Scientist: How does a nanobody grip a surface that mixes acidic side chains with nonpolar patches and exposed backbone? The target is a DUF3572 domain-containing protein from Devosia.

Target sequence: MTFTSRFPEDEKKQKSTSHKQFAEAALGYLAAAPDELARFMAAAGYDPDQLRSAIDSNELDLALMDYFATNEPALLAMCSNMKLDVESFMAAWRRLNGAL

Starting nanobody: QVQLVESGGGLVQAGDSLTLSCAASGRTDRTRSMGWFRQHPGKEREFVASIRLDDGTTYYADSVKGRFTISRDDVKNMVYLQMNSLKPEDTAVYYCAAARLWRNPRPEENYDYWGQGTQVTVSS

Modelled complex:
Amino acid sequence: MTFTSRFPEDEKKQKSTSHKQFAEAALGYLAAAPDELARFMAAAGYDPDQLRSAIDSNELDLALMDYFATNEPALLAMCSNMKLDVESFMAAWRRLNGAL
Amino acid sequence: QVQLVESGGGLVQAGDSLTLSCAASGRTDRTRSMGWFRQHPGKEREFVASIRLDDGTTYYADSVKGRFTISRDDVKNMVYLQMNSLKPEDTAVYYCAAARLWRNPRPEENYDYWGQGTQVTVSS
């Protein structure tokens, strides 16, 4: 009757900024994917000067998260390329946007 | 659930200024941007201006650049459209709109919530 019970995540990484790590990875992916970068810029309304000015901003982080969370093929490609867990990305995004 | 209420519309003369206000209430903490659209008689709604609520970045339609200014008051949950040097072609119903996601601000389909509109009439 013994069940393998899971410990609470042993933790030194409990941080309220986990979406920032995903956003950084997403931006790194786009830097090497010019066609996807162009699609992101069009969808989020950035021209090159506005994107450059937004580097390191919370606004850009949120726009990156929103873009990939609402474009499943791009999300799957980015997560595959960057070795990210899709469910963890979506959980971080849901925290920013609230449960429906 | 975000409710938007516009005010400040009316009849003015060409060359006058007018300020529109949009009061937002409800779950406004989940809103990423707000903007103004207008609809001329018999035409589709067109983009006028928007502001991102995180950092205040603004966008304008070419037809209003230099004459209109969008701004915000985060404490009051208000967004304003200052309209200077008004022309008869600015006559329209003006709508406040809000978006939950950061997307291109120009297409109206990217906005989730809309006010009922306020009439601006500019006579020559």

Colleague: It must balance charge, packing and hydrogen bonding. All structures and binding effects here are computed, not measured. Numbering is sequential along each chain, and every mutation is made in the reference, the best binder so far.

Scientist: Take W102S with R103D in CDR3. W102 rests on target L62 and A63, with a backbone hydrogen bond to D66, while R103 bonds to target T70.

Colleague: The pair is predicted to destabilize the complex. No reliable pose emerges. Lost packing or a new acid near target D66 could be responsible, but this trial cannot separate them.

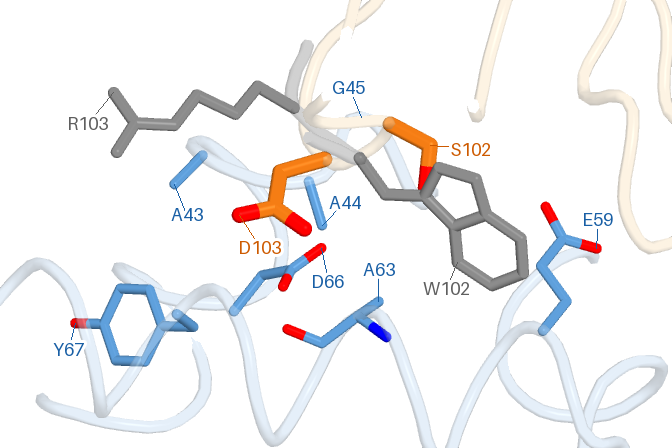
W102S and R103D overlaid on the earlier pose near target A63 and D66, with old side chains gray, new ones orange and target residues blue. The close-ups each come from a single predicted structure, whose polar contacts are dashed; the text counts only contacts that most of the models share.

Scientist: What about D54Y in CDR2? The aspartate only grazes target N58, E59 and L62.

Colleague: This is predicted to stabilize the complex and becomes the reference. The pose shifts and Y54 packs on target E59, though binder R32 and R52 lose some packing. Replacing an acid with a ring probably suits this acidic neighborhood.

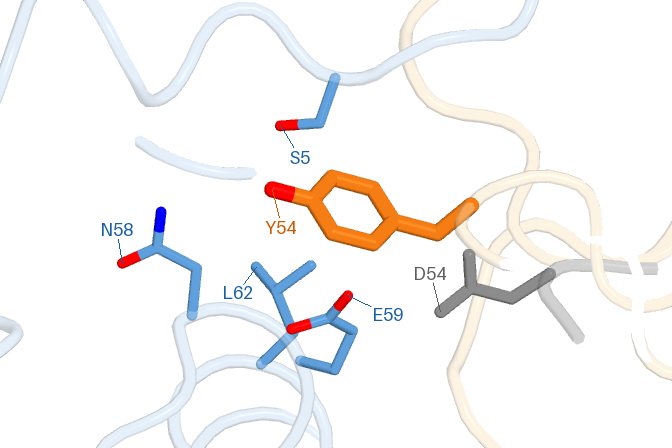
D54Y near target N58, E59 and L62.

Scientist: And L53R, where the CDR2 leucine lies against target F3?

Colleague: The prediction is a less stable complex. The binder moves, R53 packs on target L100 and bonds to its backbone, and binder R52 gains a salt bridge to target E59. Those gains apparently cannot repay losing nonpolar contact with F3 and Y54's packing.

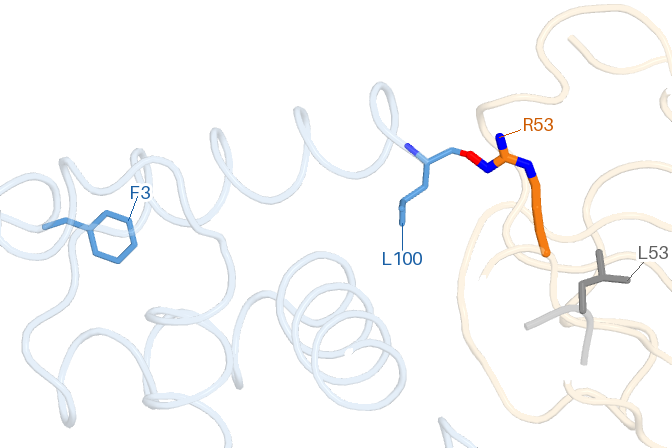
L53R with target F3 and L100.

Scientist: In CDR1, D29 brushes target residues T2 through S5. What does D29N do?

Colleague: It is predicted to destabilize the complex. N29 packs on target M1, which does not explain the result. The shapes are similar, so the missing charge may matter.

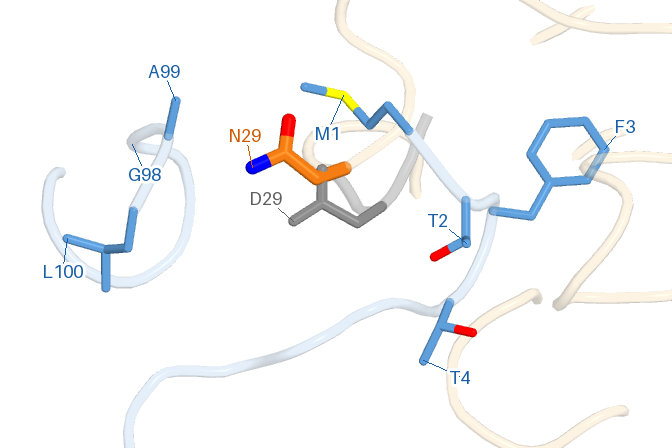
D29N beside target M1 through T4.

Scientist: How about D55L? This CDR2 aspartate has no consistent target contact in the reference.

Colleague: A more stable complex is predicted, so L55 is carried forward. It packs on target E59. Binder R52 forms a salt bridge with E59, and R52 and Y59 bond to the target's G45 backbone, while binder R32 loses its bridge to target D66. Removing a like charge probably lets CDR2 settle around E59.

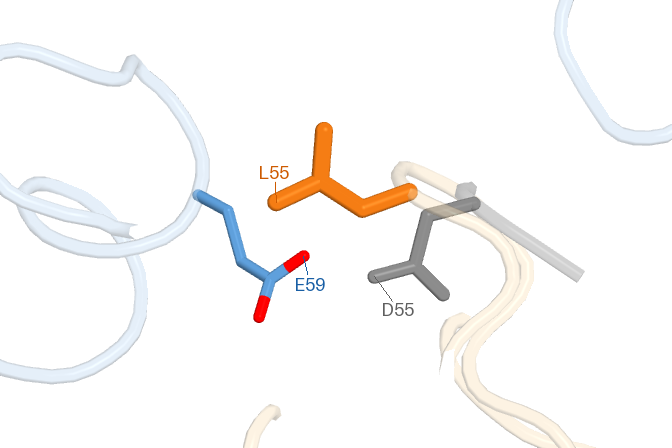
D55L beside target E59.

Scientist: D29 now sits against target M1 and R6. What happens with D29L?

Colleague: Leucine is predicted to destabilize the complex. It keeps the R6 packing and binder R30 reaches target L96, but binder R52 loses its bonds to target G45 and E59, and N104 its backbone bond to target A44. As with asparagine, removing the charge is a plausible cause.

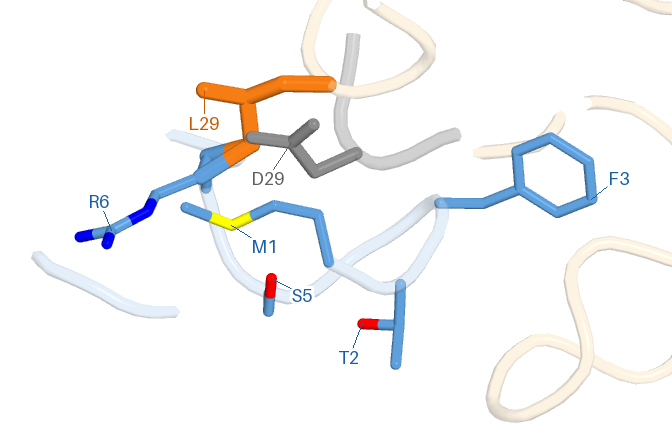
D29L near target M1 and R6.

Scientist: Consider Y59W in CDR2. The tyrosine bonds to the target's G45 backbone and packs on Q50.

Colleague: The predicted destabilization is large. Tryptophan hardly reaches either residue, while binder R52 loses its G45 bond and Y54 its packing on target E59. The bulkier ring, lacking a hydroxyl, probably cannot reproduce tyrosine's fit.

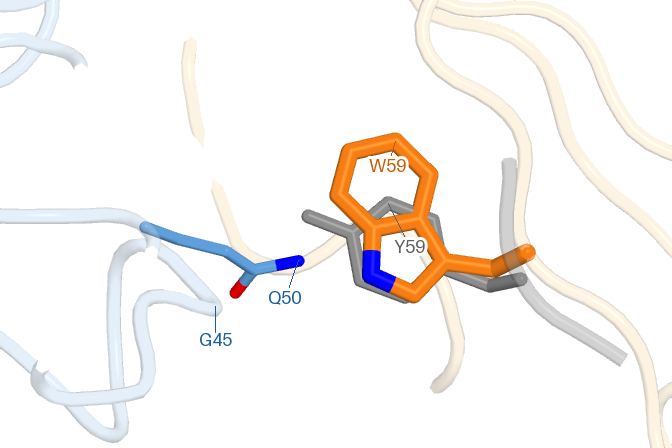
Y59W with target G45 and Q50.

Scientist: And R106Q, at a CDR3 position without lasting target contact?

Colleague: Predicted stability is essentially unchanged, and the reference stays. Glutamine makes no lasting contact either, so this position seems peripheral.

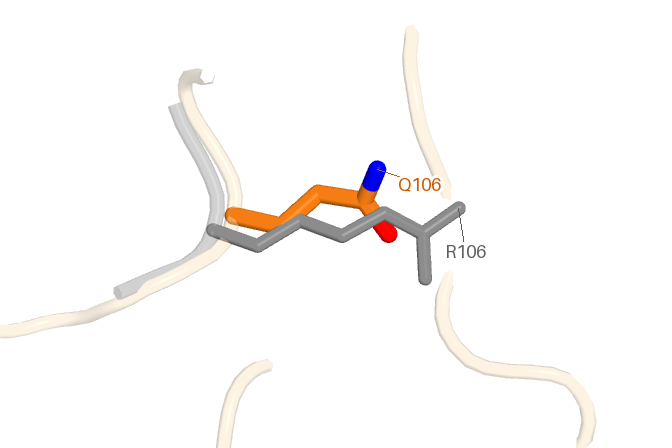
R106Q, with no target residue close enough to draw.

Scientist: What of R32L in CDR1? The arginine now only skims target L96 and N97.

Colleague: It is predicted to destabilize the complex greatly. L32 and binder R100 engage target R6, and Y54 reaches target T4, but binder R52 and Y59 lose their bonds to target G45, and R52's salt bridge goes. R32 may help orient the loops despite its light contacts.

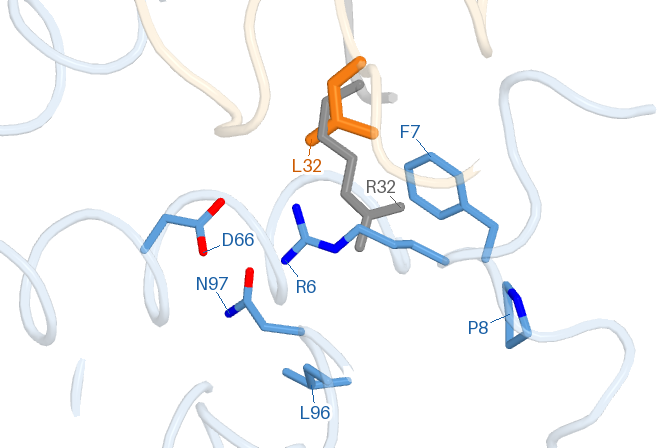
R32L among target R6, D66, L96 and N97.

Scientist: Suppose D29, still against target M1 and R6, is mutated as D29H.

Colleague: Destabilization is the prediction. Histidine keeps both contacts and binder R32 regains its bridge to target D66, but R52 and L55 let go of target E59, and R52 of G45. All three replacements remove the acid, which may complement the target's positive amino terminus and R6.

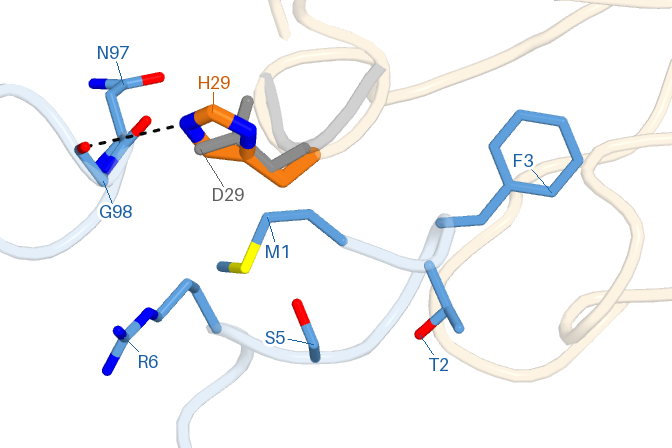
D29H near target M1 and R6, with the old binder overlaid on the new pose.

Scientist: What about R52T in CDR2? R52 bonds to the target's A44 and G45 backbone and forms a salt bridge with E59.

Colleague: The complex is predicted to be far less stable. Threonine hydrogen-bonds to E59, but the pose shifts and binder N104 loses its bond to target A42, despite new contacts from R32 and Y54. Threonine is probably too short to link the acid and the backbone.

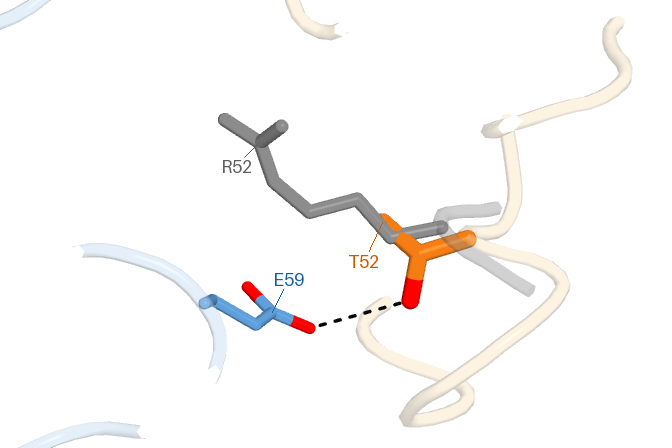
R52T beside target E59, with the old binder overlaid on the new pose.

Scientist: Take W102L with R103K. W102 covers target F7, E59, L62, A63 and D66, with a backbone bond to D66. R103 only grazes target A43, A44 and T70.

Colleague: Together they are predicted to stabilize the complex greatly, giving a new reference. L102 keeps the backbone bond and packs on E59, L62 and A63, K103 remains marginal, and binder R52 loses its bond to target G45. Unlike serine and aspartate, this pair preserves nonpolar character and positive charge, perhaps with an easier fit. Neither mutation can be credited alone.

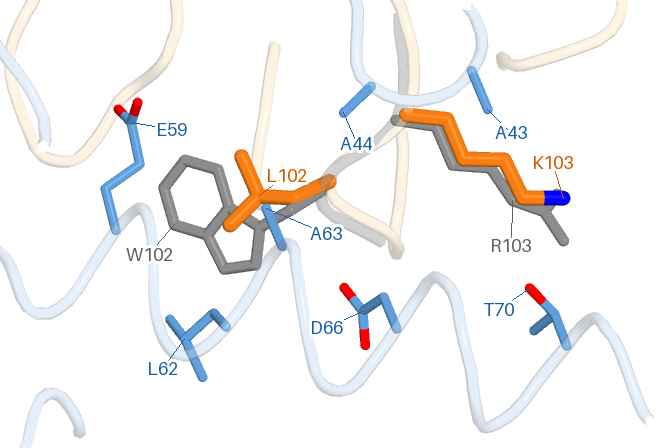
W102L and R103K near target L62, A63, D66 and T70.

Scientist: And R30Y with T31I in CDR1? R30 rests on target N97, and T31 scarcely meets target F3.

Colleague: No appreciable change in stability is predicted, so neither is kept. Y30 bonds to target R6 and packs on R6, L96, N97 and G98, while I31 stays marginal. Binder K103 reaches target T70, but N104 loses its backbone bond to target A44, so gains and losses may cancel.

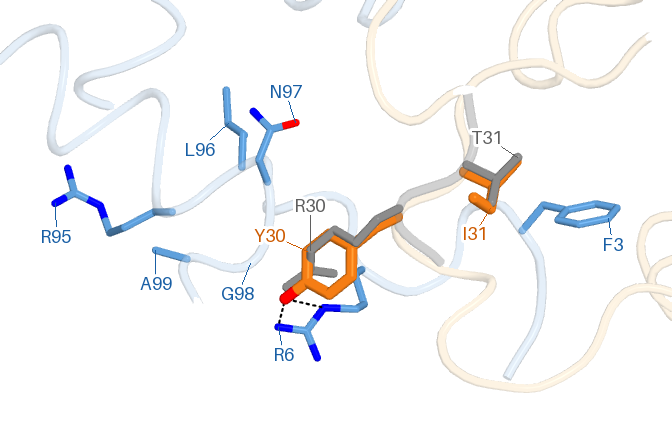
R30Y and T31I near target F3, R6 and N97.

Scientist: How does L101H fare? This CDR3 leucine packs on target D66.

Colleague: It is predicted to destabilize the complex. Histidine keeps that contact, adds target W93 and N97, and hydrogen-bonds to N97. The same trade occurs at binder K103 and N104. The contacts give no clear explanation, though burying a polar ring may be costly.

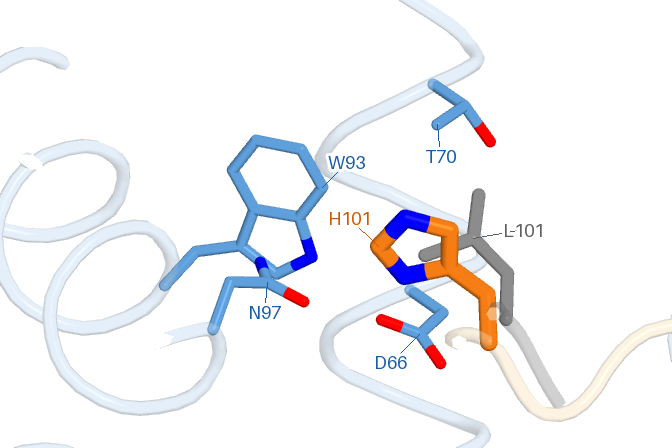
L101H among target D66, W93 and N97.

Scientist: What about T31I alone, given threonine's faint contact with target F3?

Colleague: The predicted effect is neutral, and the reference stands. Isoleucine finds no steady partner, which probably explains it. Binder R52 gains a bond to target Y46, and the K103 and N104 trade recurs.

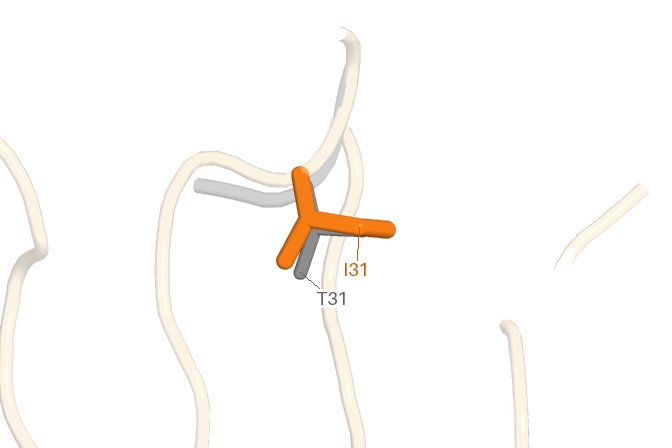
T31I, with no target residue close enough to draw.

Scientist: And T31I with Y54R? T31 just brushes target F3, while Y54 packs on target F7, N58 and E59 and bonds to N58.

Colleague: This pair is predicted to destabilize the complex sharply. I31 has no steady contact and R54 merely grazes target L62. Binder R32 and T57 gain polar contacts, while N104 loses its bond to target A44. Since T31I alone is neutral, Y54R is the likely cause: the site seems to prefer a ring to either charge.

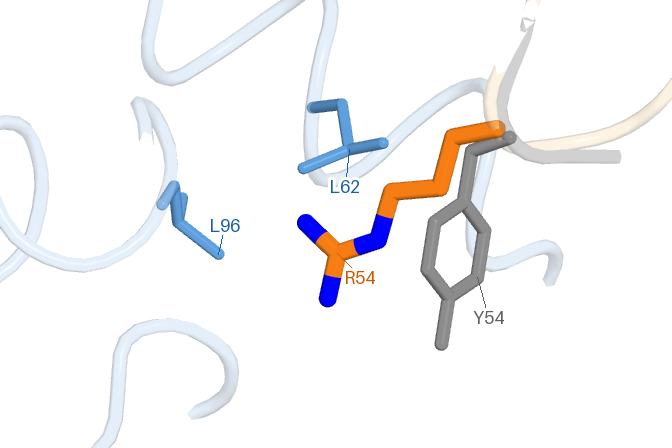
Y54R near target L62 and L96, with the old binder overlaid on the new pose.

Scientist: Which design comes out best overall?

Colleague: The one carrying D54Y, D55L, W102L and R103K. It is predicted to form a far more stable complex than the start, with a confidently modelled interface.

Final nanobody: QVQLVESGGGLVQAGDSLTLSCAASGRTDRTRSMGWFRQHPGKEREFVASIRLYLGTTYYADSVKGRFTISRDDVKNMVYLQMNSLKPEDTAVYYCAAARLLKNPRPEENYDYWGQGTQVTVSS

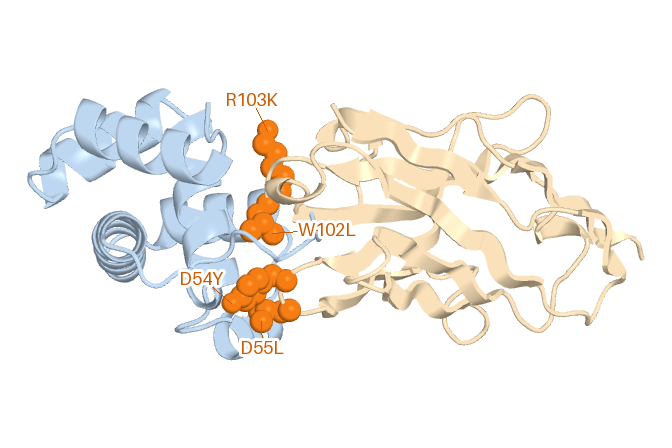
The final complex, with the target pale blue, the binder pale orange and the changed side chains as orange spheres.

Scientist: So what does this target want from a binder?

Colleague: The predictions favor uncharged packing around target E59, from an aromatic ring at binder position 54 and leucine at 55. They favor binder R52, Y59 and N104 hydrogen-bonding to the backbone from target A42 to G45. Leucines at binder 101 and 102, alongside K103, suit the helix bearing target L62, A63 and D66, while binder L53 and nearby framework residues cover target F3. Binder D29 and R32 are best retained, whereas 30, 31 and 106 tolerate the changes tried. The predictions argue against acids at 54 and 55, arginine at 53 or 54, shortening R52, enlarging Y59, and replacing the CDR3 nonpolar residues with polar ones, even where contacts multiply.